Biochemist: The target is a DNA ligase LigA-related protein from Gammaproteobacteria, possibly just one domain of it: MYTEDQVKEIMQLTGELLQPNNYSDTQSVAMLSKALRFHEYRYYVLSEPLIADIEYDTLYKKLVELETRNPK

The starting antibody Fv, with VH and VL each numbered sequentially, is: VH: EVKLQQSGAELVKPGASVKLSCTASGFILTTYVFHWVKQRPGQGLEWIGRILTSFLDIKYDPKFQGKATITVDMYSNIAYLRLTSLTSEDTAVYYCGREGAFGKTFLWGAGTTVTVSS VL: DIELTQSPSSVPVTLGESVSISCRSSTSVPVINGQSQLYWFLQRPGQSPQLLIYYASRRASGVSDRFSGSGSGTDFTLRISRVEAGDFGVYYCLQAGASPWTFGSGTKLEIK

Co-folded model of the target and the binder:
């Protein structure tokens, strides 16, 4: 369950994460995890996704790459 | 190796309960959806339900509400299916399946045979 | 519940032939992000299911281009070109857009 303010925050975050950015690996893992969890909720719980499947795949691949470098 | 290992065959009495396990190896349960599917001898596939592990959000086919309980243990990396009040209609193979990438990938266990016999 | 009816229920096929399998739904299969939530699985004898097609027409990773899916709304088709020995088993369609998810009745592909 997400509030309207949380939705706005995470959609801004999603837009930033889909573009080149200066976040550290640690910040990126946290932010990507937050965004992916939200978009998963939109898809599987609400059936009302706010991003295209390819955008989700892009975020997912970024997280996998970072986790491979930092297995925490 | 990425795989799902399901618990061994169960021979149980009518009226009993059984808890089936599905252990994930080579990956963490986060960002995956876990499904349970039933197949009676010589018959087709029946969807029981699924759990969205990130939210512990569970959906069941209404036919299985009260019969089946889906849970996960995120620390042990195990998904579970509990079946109660067993009857001969519950004799089947039970598959666990991992869905990823919004349905683009599926990984299945080998199945657990449950036989309900008096 | 959305009911999926497959036809034929079984079909004998000679190696190298092409075959088409039909899946019809009682109501329109849901669409998410423009993608029909219709899937095809193969279950070979004694094995667990294997995903072949997602979103009605997209092949899963590692699936031969001999498999193709098509259709929308209530009518969907799986076509198998140049049938090989590994293609025999039971094919199931699945709708995964509306809860509960429902499998089709199954089509058994048998060697002739």
């Amino acid at each position: 369950m997400y509030t309207e303010d949380q939705v706005k925050e995470i959609m801004q975050l999603t837009g930033e994460l889909l573009q080149p950015n200066n976040y550290s690996d640690t910040q990126s893992v946290a932010m990507l995890s937050k965004a992916l969890r939200f978009h998963e909720y939109r898809y599987y719980v609400l059936s009302e996704p706010l991003i295209a499947d390819i955008e989700y795949d892009t975020l997912y691949k970024k997280l996998v790459e970072l986790e491979t470098r930092n297995p925490k | 190796e990425v795989k799902l290992q399901q618990s061994g065959a169960e021979l149980v009495k009518p009226g009993a309960s059984v808890k089936l396990s599905c252990t994930a190896s080579g990956f963490i349960l986060t960002t995956y959806v876990f499904h349970w599917v039933k197949q009676r001898p010589g018959q087709g596939l029946e969807w029981i339900g699924r759990i969205l592990t990130s939210f512990l959000d569970i959906k069941y086919d209404p036919k299985f509400q009260g019969k089946a309980t889906i849970t996960v243990d995120m620390y042990s990396n195990i998904a579970y299916l509990r079946l109660t009040s067993l009857t001969s209609e519950d004799t089947a193979v039970y598959y666990c399946g991992r869905e990823g990438a919004f349905g683009k990938t599926f990984l299945w266990g080998a199945g657990t045979t449950v036989t309900v016999s008096s | 519940d959305i009911e999926l009816t497959q036809s034929p229920s079984s079909v004998p096929v000679t190696l190298g032939e092409s075959v088409s399998i039909s899946c019809r739904s009682s109501t329109s299969v849901p669409v998410i992000n423009g993608q029909s939530q219709l899937y095809w699985f193969l279950q070979r004898p004694g094995q667990s299911p294997q995903l072949l097609i997602y979103y009605a027409s997209r092949r899963a990773s590692g699936v031969s281009d001999r498999f193709s899916g098509s259709g929308s709304g209530t009518d969907f088709t799986l076509r198998i070109s140049r049938v090989e020995a590994g293609d025999f088993g039971v094919y199931y369609c699945l709708q995964a857009g509306a809860s509960p998810w429902t499998f089709g009745s199954g089509t058994k592909l048998e060697i002739k």

Structural biologist: Every structure here is computed, and every statement about binding rests on a predicted interface, not a measurement.

Biochemist: What's the verdict on Y to R at VH position 32?

Structural biologist: Neutral, with predicted binding about unchanged. This puts a positive charge in place of an aromatic ring in CDR-H1. Neither the starting design nor the mutant settles into a reliable position on the target, so there are no contacts to compare. We keep the tyrosine.

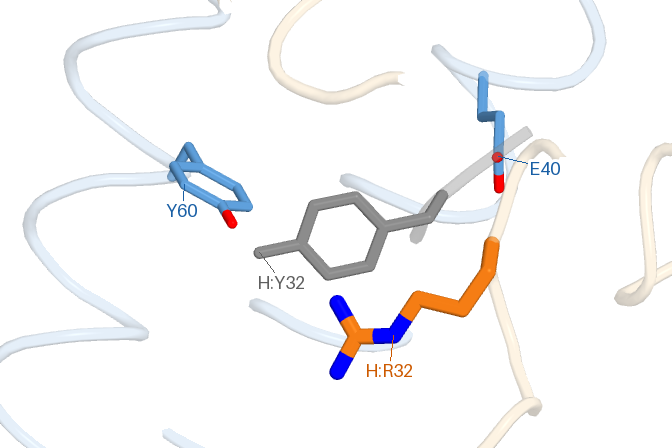
VH Y to R at position 32 near target E40 and Y60, with the old side chain gray, the new one orange and target residues blue. Here and below, any dashes link polar atoms that lie close in one sampled model; the discussion ignores those that don't recur across predictions.

Biochemist: Does affinity improve with F to N at VH position 102 plus K to H at VH position 104?

Structural biologist: No, predicted affinity drops. CDR-H3 gives up a hydrophobic ring and most of a positive charge, and either loss might matter. With the docking uncertain before and after, contacts can't explain it. The starting design stays.

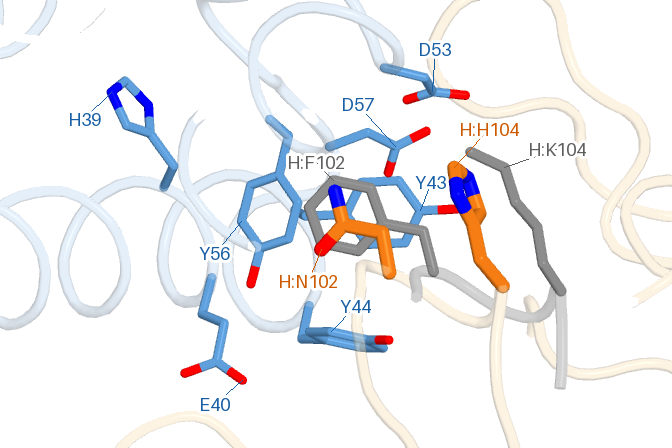
VH F to N at position 102 and K to H at 104, with target H39, E40, Y43, Y44, D53, Y56 and D57.

Biochemist: Does F to N at VH position 55 weaken or strengthen association with the target?

Structural biologist: It strengthens it in the prediction, and a well-defined complex emerges. The new asparagine, in CDR-H2, hydrogen-bonds to the backbone of target R37 and rests against target R37 and Y41. A phenylalanine side chain can't make that bond, so the small amide may help locate the loop on this helix. This becomes the best design so far.

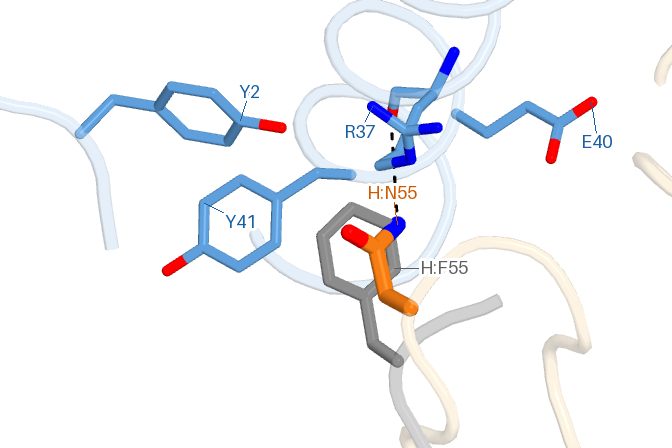
VH F to N at position 55, with target Y2, R37, E40 and Y41.

Biochemist: What's the verdict on L to E at VH position 52?

Structural biologist: Strongly unfavourable, with much weaker predicted binding. In the best design so far, this CDR-H2 leucine lies against target E40 and Y44, while the mutant can't be placed reliably. Glutamate probably costs twice, removing a hydrophobic partner for the tyrosine and bringing a negative charge up to another. Leucine stays.

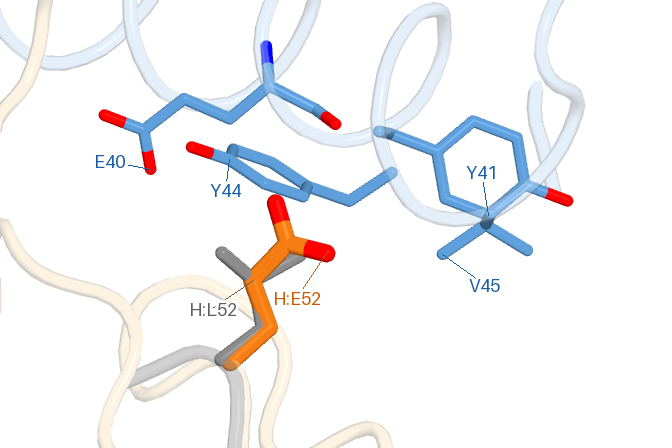
VH L to E at position 52, overlaid on the earlier pose with target E40, Y41, Y44 and V45.

Biochemist: Does I to T at VH position 28 improve affinity?

Structural biologist: No, predicted affinity is steady. The CDR-H1 isoleucine leans on target E67, and the smaller threonine only grazes it. That contact seems to contribute little, and the mutation isn't kept.

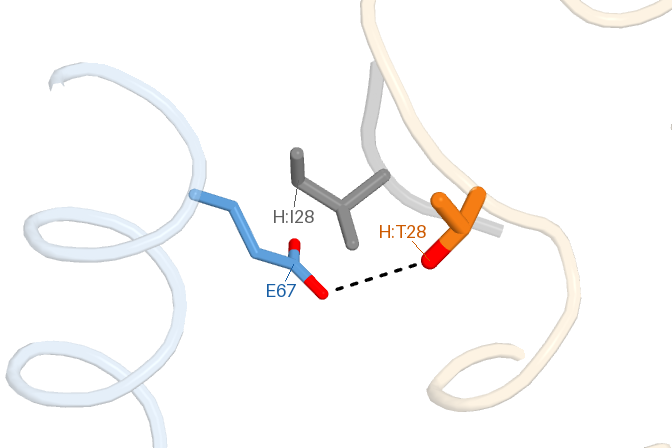
VH I to T at position 28, with target E67.

Biochemist: Do Y to I at VH position 32 and R to H at VH position 50 together weaken or strengthen association?

Structural biologist: They weaken it greatly in the model, and the docking becomes uncertain. Beforehand, VH Y32 just brushes target E40, while VH R50 in CDR-H2 hydrogen-bonds to the backbone of target Y44. Histidine may be too short to reach that backbone, but the mutations come together, so I can't assign the loss to either. Both are dropped.

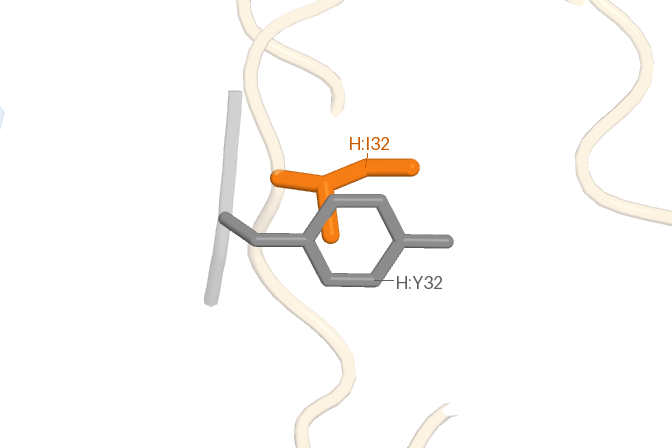
VH Y to I at position 32, with no target residue close enough to draw.

Biochemist: What's the verdict on L to F at VH position 52 with D to E at VH position 57?

Structural biologist: Very unfavourable: predicted binding is far weaker, with no dependable arrangement. The original leucine meets target E40 and Y44, and the aspartate sits against target V45. Both mutations preserve the general chemistry but add size, so crowding along CDR-H2 is plausible, though either could be responsible. Neither goes forward.

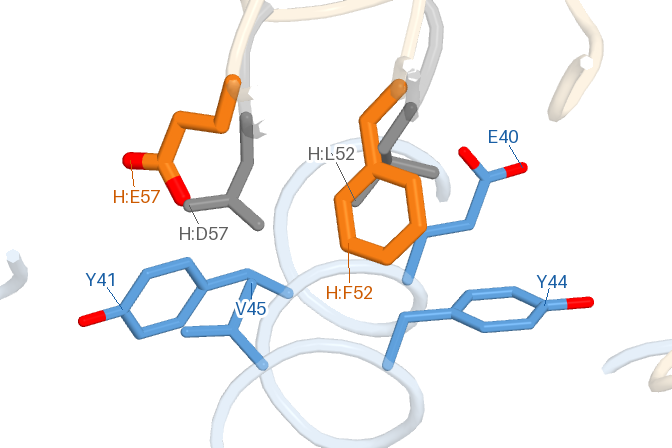
VH L to F at position 52 and D to E at 57, overlaid on the earlier pose with target E40, Y41, Y44 and V45.

Biochemist: Is affinity improved by N to E at VH position 55 with E to I at VH position 99?

Structural biologist: No, computed affinity holds about level. VH position 55 trades its contact and backbone bond with target R37 for a contact and hydrogen bond with target Y2, while staying against target Y41. In CDR-H3, VH E99 hydrogen-bonds to target Y44 and presses against it, whereas isoleucine hardly reaches it.

That tyrosine also loses VH L52, but gains contact with VL W101 and a hydrogen bond to the backbone of VH G103. The gains and losses may roughly cancel, and the pair isn't adopted.

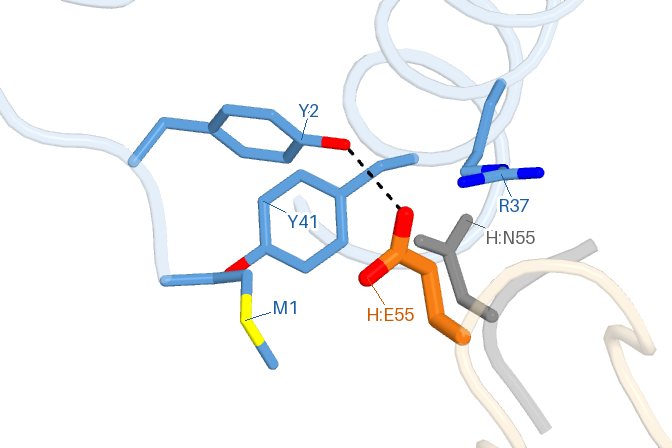
VH N to E at position 55, with target M1, Y2, R37 and Y41.

Biochemist: Does T to H at VH position 31 weaken or strengthen association?

Structural biologist: It is predicted to strengthen it greatly. The CDR-H1 threonine touches target L36 and E40. Histidine keeps those contacts, extends to target S33 and adds a hydrogen bond to target E40. Its ring offers both a flat face and a hydrogen-bond donor, which probably suits this mix of hydrophobic and acidic surface. This is now the best design so far.

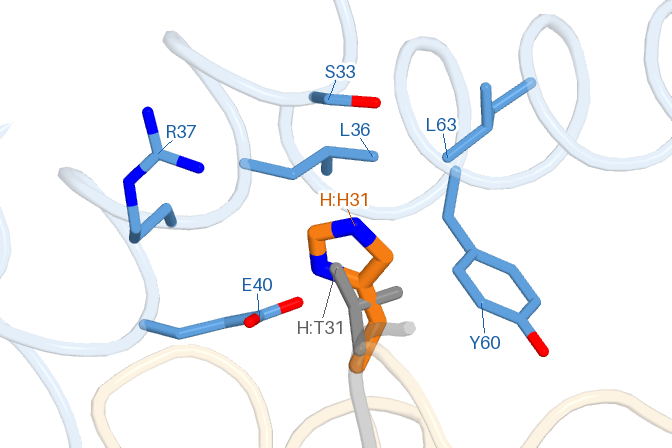
VH T to H at position 31, with target S33, L36, R37, E40, Y60 and L63.

Biochemist: What's the verdict on A to S at VL position 98?

Structural biologist: Neutral, with modelled binding essentially unchanged. Neither residue at this CDR-L3 position makes lasting contact with the target, so the added hydroxyl has no evident partner there. Alanine stays.

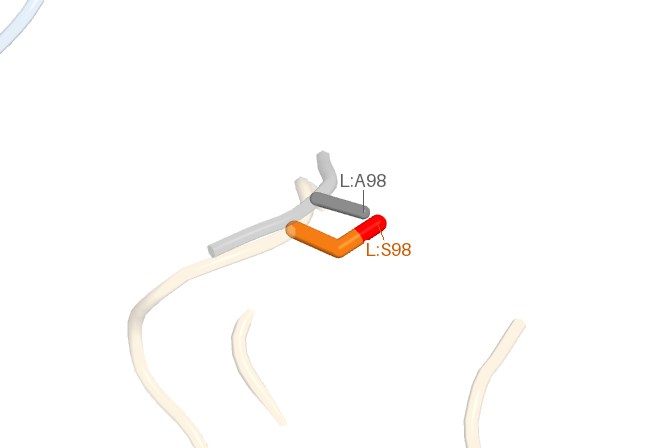
VL A to S at position 98, with no target residue close enough to draw.

Biochemist: Does affinity improve with F to L at VH position 102 and W to Y at VL position 101?

Structural biologist: Yes, predicted affinity improves. The CDR-H3 phenylalanine contacts target E40, Y43, Y44 and Y56, and its backbone hydrogen-bonds to target Y44. Leucine keeps the tyrosine contacts, exchanges target E40 for D53 and loses that bond. A smaller hydrophobic side chain may nestle more easily among the rings.

VL position 101, in CDR-L3, has no consistent target contact either way, but could act indirectly, so the credit belongs to the pair. Both enter the best design so far.

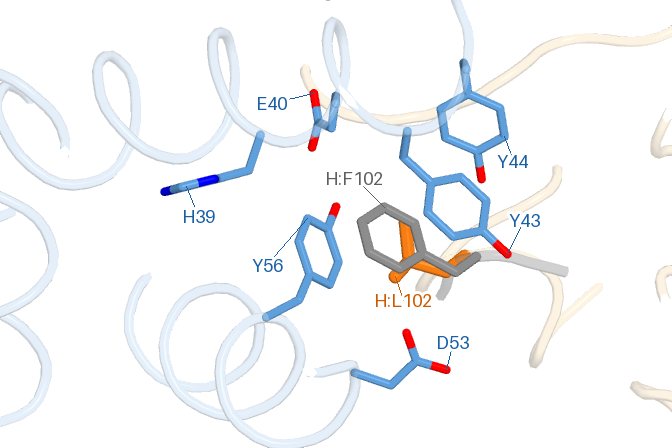
VH F to L at position 102, with target H39, E40, Y43, Y44, D53 and Y56.

Biochemist: On that background, does A to S at VL position 98 weaken or strengthen association?

Structural biologist: It does neither in the prediction. Even with the nearby VL tyrosine in place, neither alanine nor serine engages the target consistently. We again keep alanine.

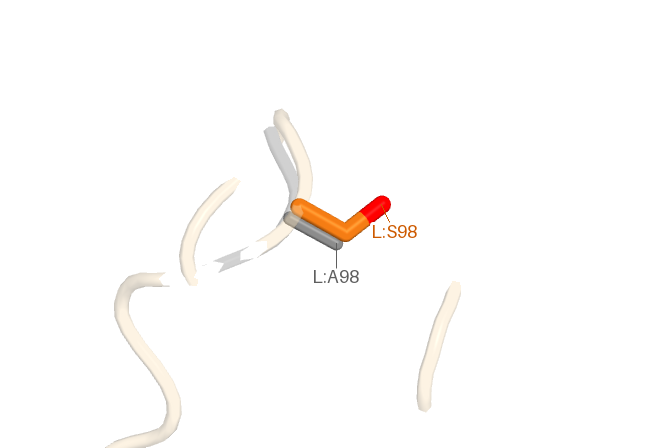
VL A to S at position 98, again with no target residue close enough to draw.

Biochemist: What's the verdict on A to V at VH position 101?

Structural biologist: Unfavourable, with weaker predicted binding. This CDR-H3 alanine skims target Y56, D57 and Y60. Valine makes firmer contact with target Y60 but loses the others. Its branched side chain may hold the loop away from that helix, although the contacts alone don't establish that. Alanine is retained.

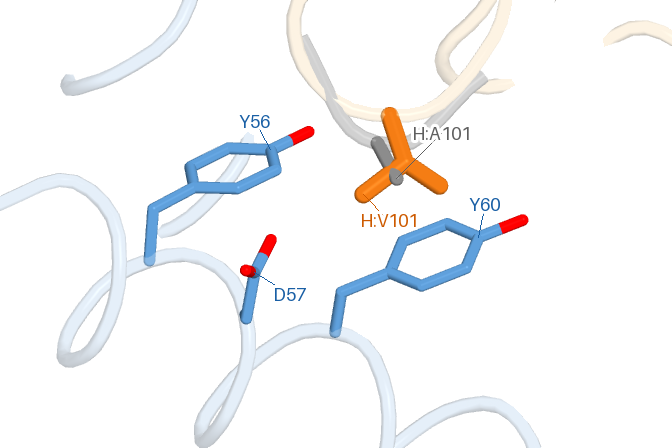
VH A to V at position 101, with target Y56, D57 and Y60.

Biochemist: Is affinity improved by L to D at VH position 52 with K to S at VH position 104?

Structural biologist: No, predicted affinity falls steeply, and the complex is no longer well defined. The leucine's place against target E40 and Y44 goes to an acid again, echoing the glutamate mutant. Serine also can't replace the salt bridge between VH K104 and target D57. Both could hurt, in unknown shares, and neither is kept.

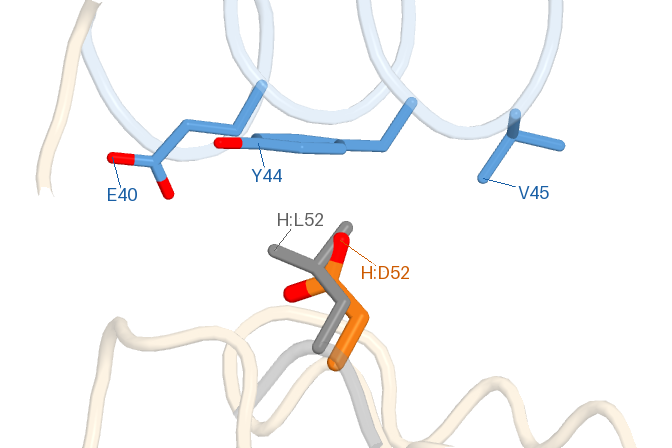
VH L to D at position 52, overlaid on the earlier pose with target E40, Y44 and V45.

Biochemist: Does T to S at VH position 30 weaken or strengthen association?

Structural biologist: Neither, as modelled. The CDR-H1 threonine has no persistent target contact, and serine makes only a glancing one with target E67. Losing a methyl group at this edge seems unimportant, so threonine remains.

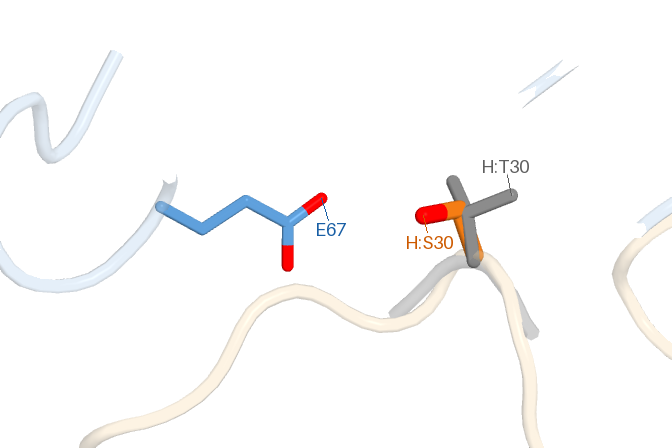
VH T to S at position 30, with target E67.

Biochemist: What's the verdict on N to W at VH position 55?

Structural biologist: Unfavourable, as binding is predicted to weaken. Asparagine bonds to the backbone of target R37 and touches target Y41. Tryptophan does both and adds packing against target Y2 and R37, while the backbone of VH S54 gains a hydrogen bond to target R37. Those contacts don't explain the decline. Since phenylalanine also fares worse than asparagine, I infer that a bulky aromatic suits this site poorly. Asparagine stays.

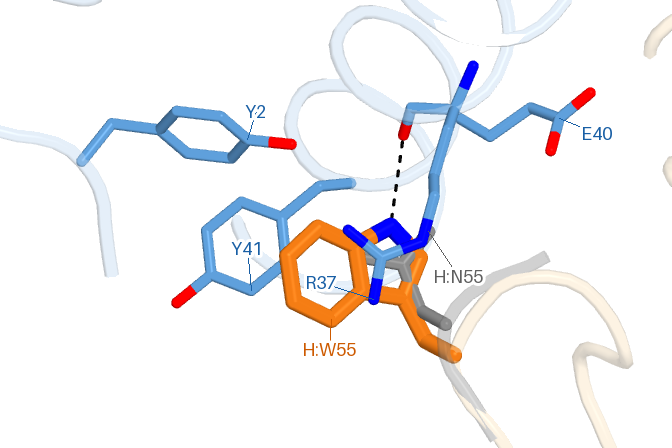
VH N to W at position 55, with target Y2, R37, E40 and Y41.

Biochemist: Does G to W at VH position 100 improve affinity?

Structural biologist: No, expected affinity is about the same. The CDR-H3 glycine scarcely meets target Y60, whereas tryptophan lies against it, and the backbone of VH H31 gains a hydrogen bond to that tyrosine. The ring evidently finds room, but its added contacts bring no clear benefit. We keep glycine.

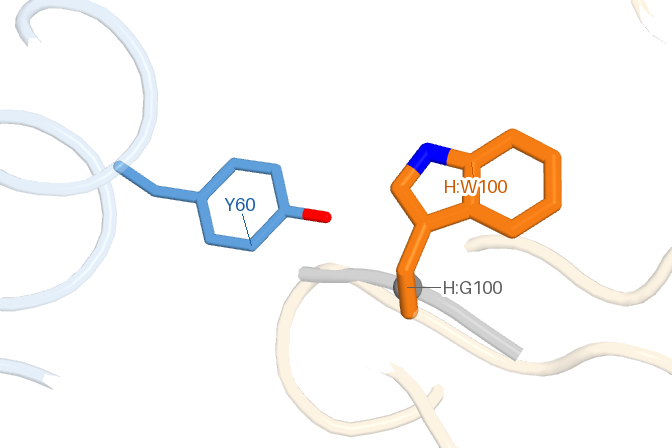
VH G to W at position 100, with target Y60.

Biochemist: Which design is best overall?

Structural biologist: The one with T to H at VH position 31, F to N at VH 55, F to L at VH 102 and W to Y at VL 101. It is predicted to bind far better than the start, with a confidently modelled interface.

Its sequence is: VH: EVKLQQSGAELVKPGASVKLSCTASGFILTHYVFHWVKQRPGQGLEWIGRILTSNLDIKYDPKFQGKATITVDMYSNIAYLRLTSLTSEDTAVYYCGREGALGKTFLWGAGTTVTVSS VL: DIELTQSPSSVPVTLGESVSISCRSSTSVPVINGQSQLYWFLQRPGQSPQLLIYYASRRASGVSDRFSGSGSGTDFTLRISRVEAGDFGVYYCLQAGASPYTFGSGTKLEIK

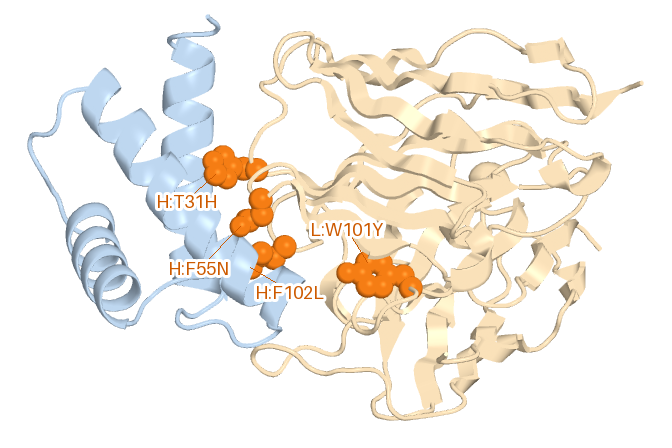
The whole final complex, with the target pale blue, the binder pale orange and side chains that differ from the start as orange spheres.

Biochemist: What does this target want from a binder?

Structural biologist: The predictions favor a close fit along the helix carrying target R37, E40 and Y44. The clearest preferences are histidine at VH 31, hydrogen-bonding to target S33 and E40, a compact polar asparagine at VH 55, bonding to the backbone of target R37, and leucine at VH 52, against target E40 and Y44.

The favored design also surrounds target Y44 with VH V33 and hydrogen bonds from VH R50 and E99. It sets hydrophobic VH L102 among target Y43, Y44 and Y56, and pairs positive VH K104 with target D57. In CDR-L1, VL I32 rests on target Y43, S47 and P49, VL N33 bonds to target D53 and the backbone of I51, and VL Q37 bonds to target Y43. None of these is tested by a single mutation, so their individual weight is uncertain.

The predictions argue against an acid at VH 52, large aromatics at VH 55 and valine at VH 101, and suggest caution about enlarging VH 52 and 57 together. The mutations at VH 28, 30 and 100 and VL 98 change little. Side chains matched in size and polarity to their partners are favored over those that merely touch more of the target.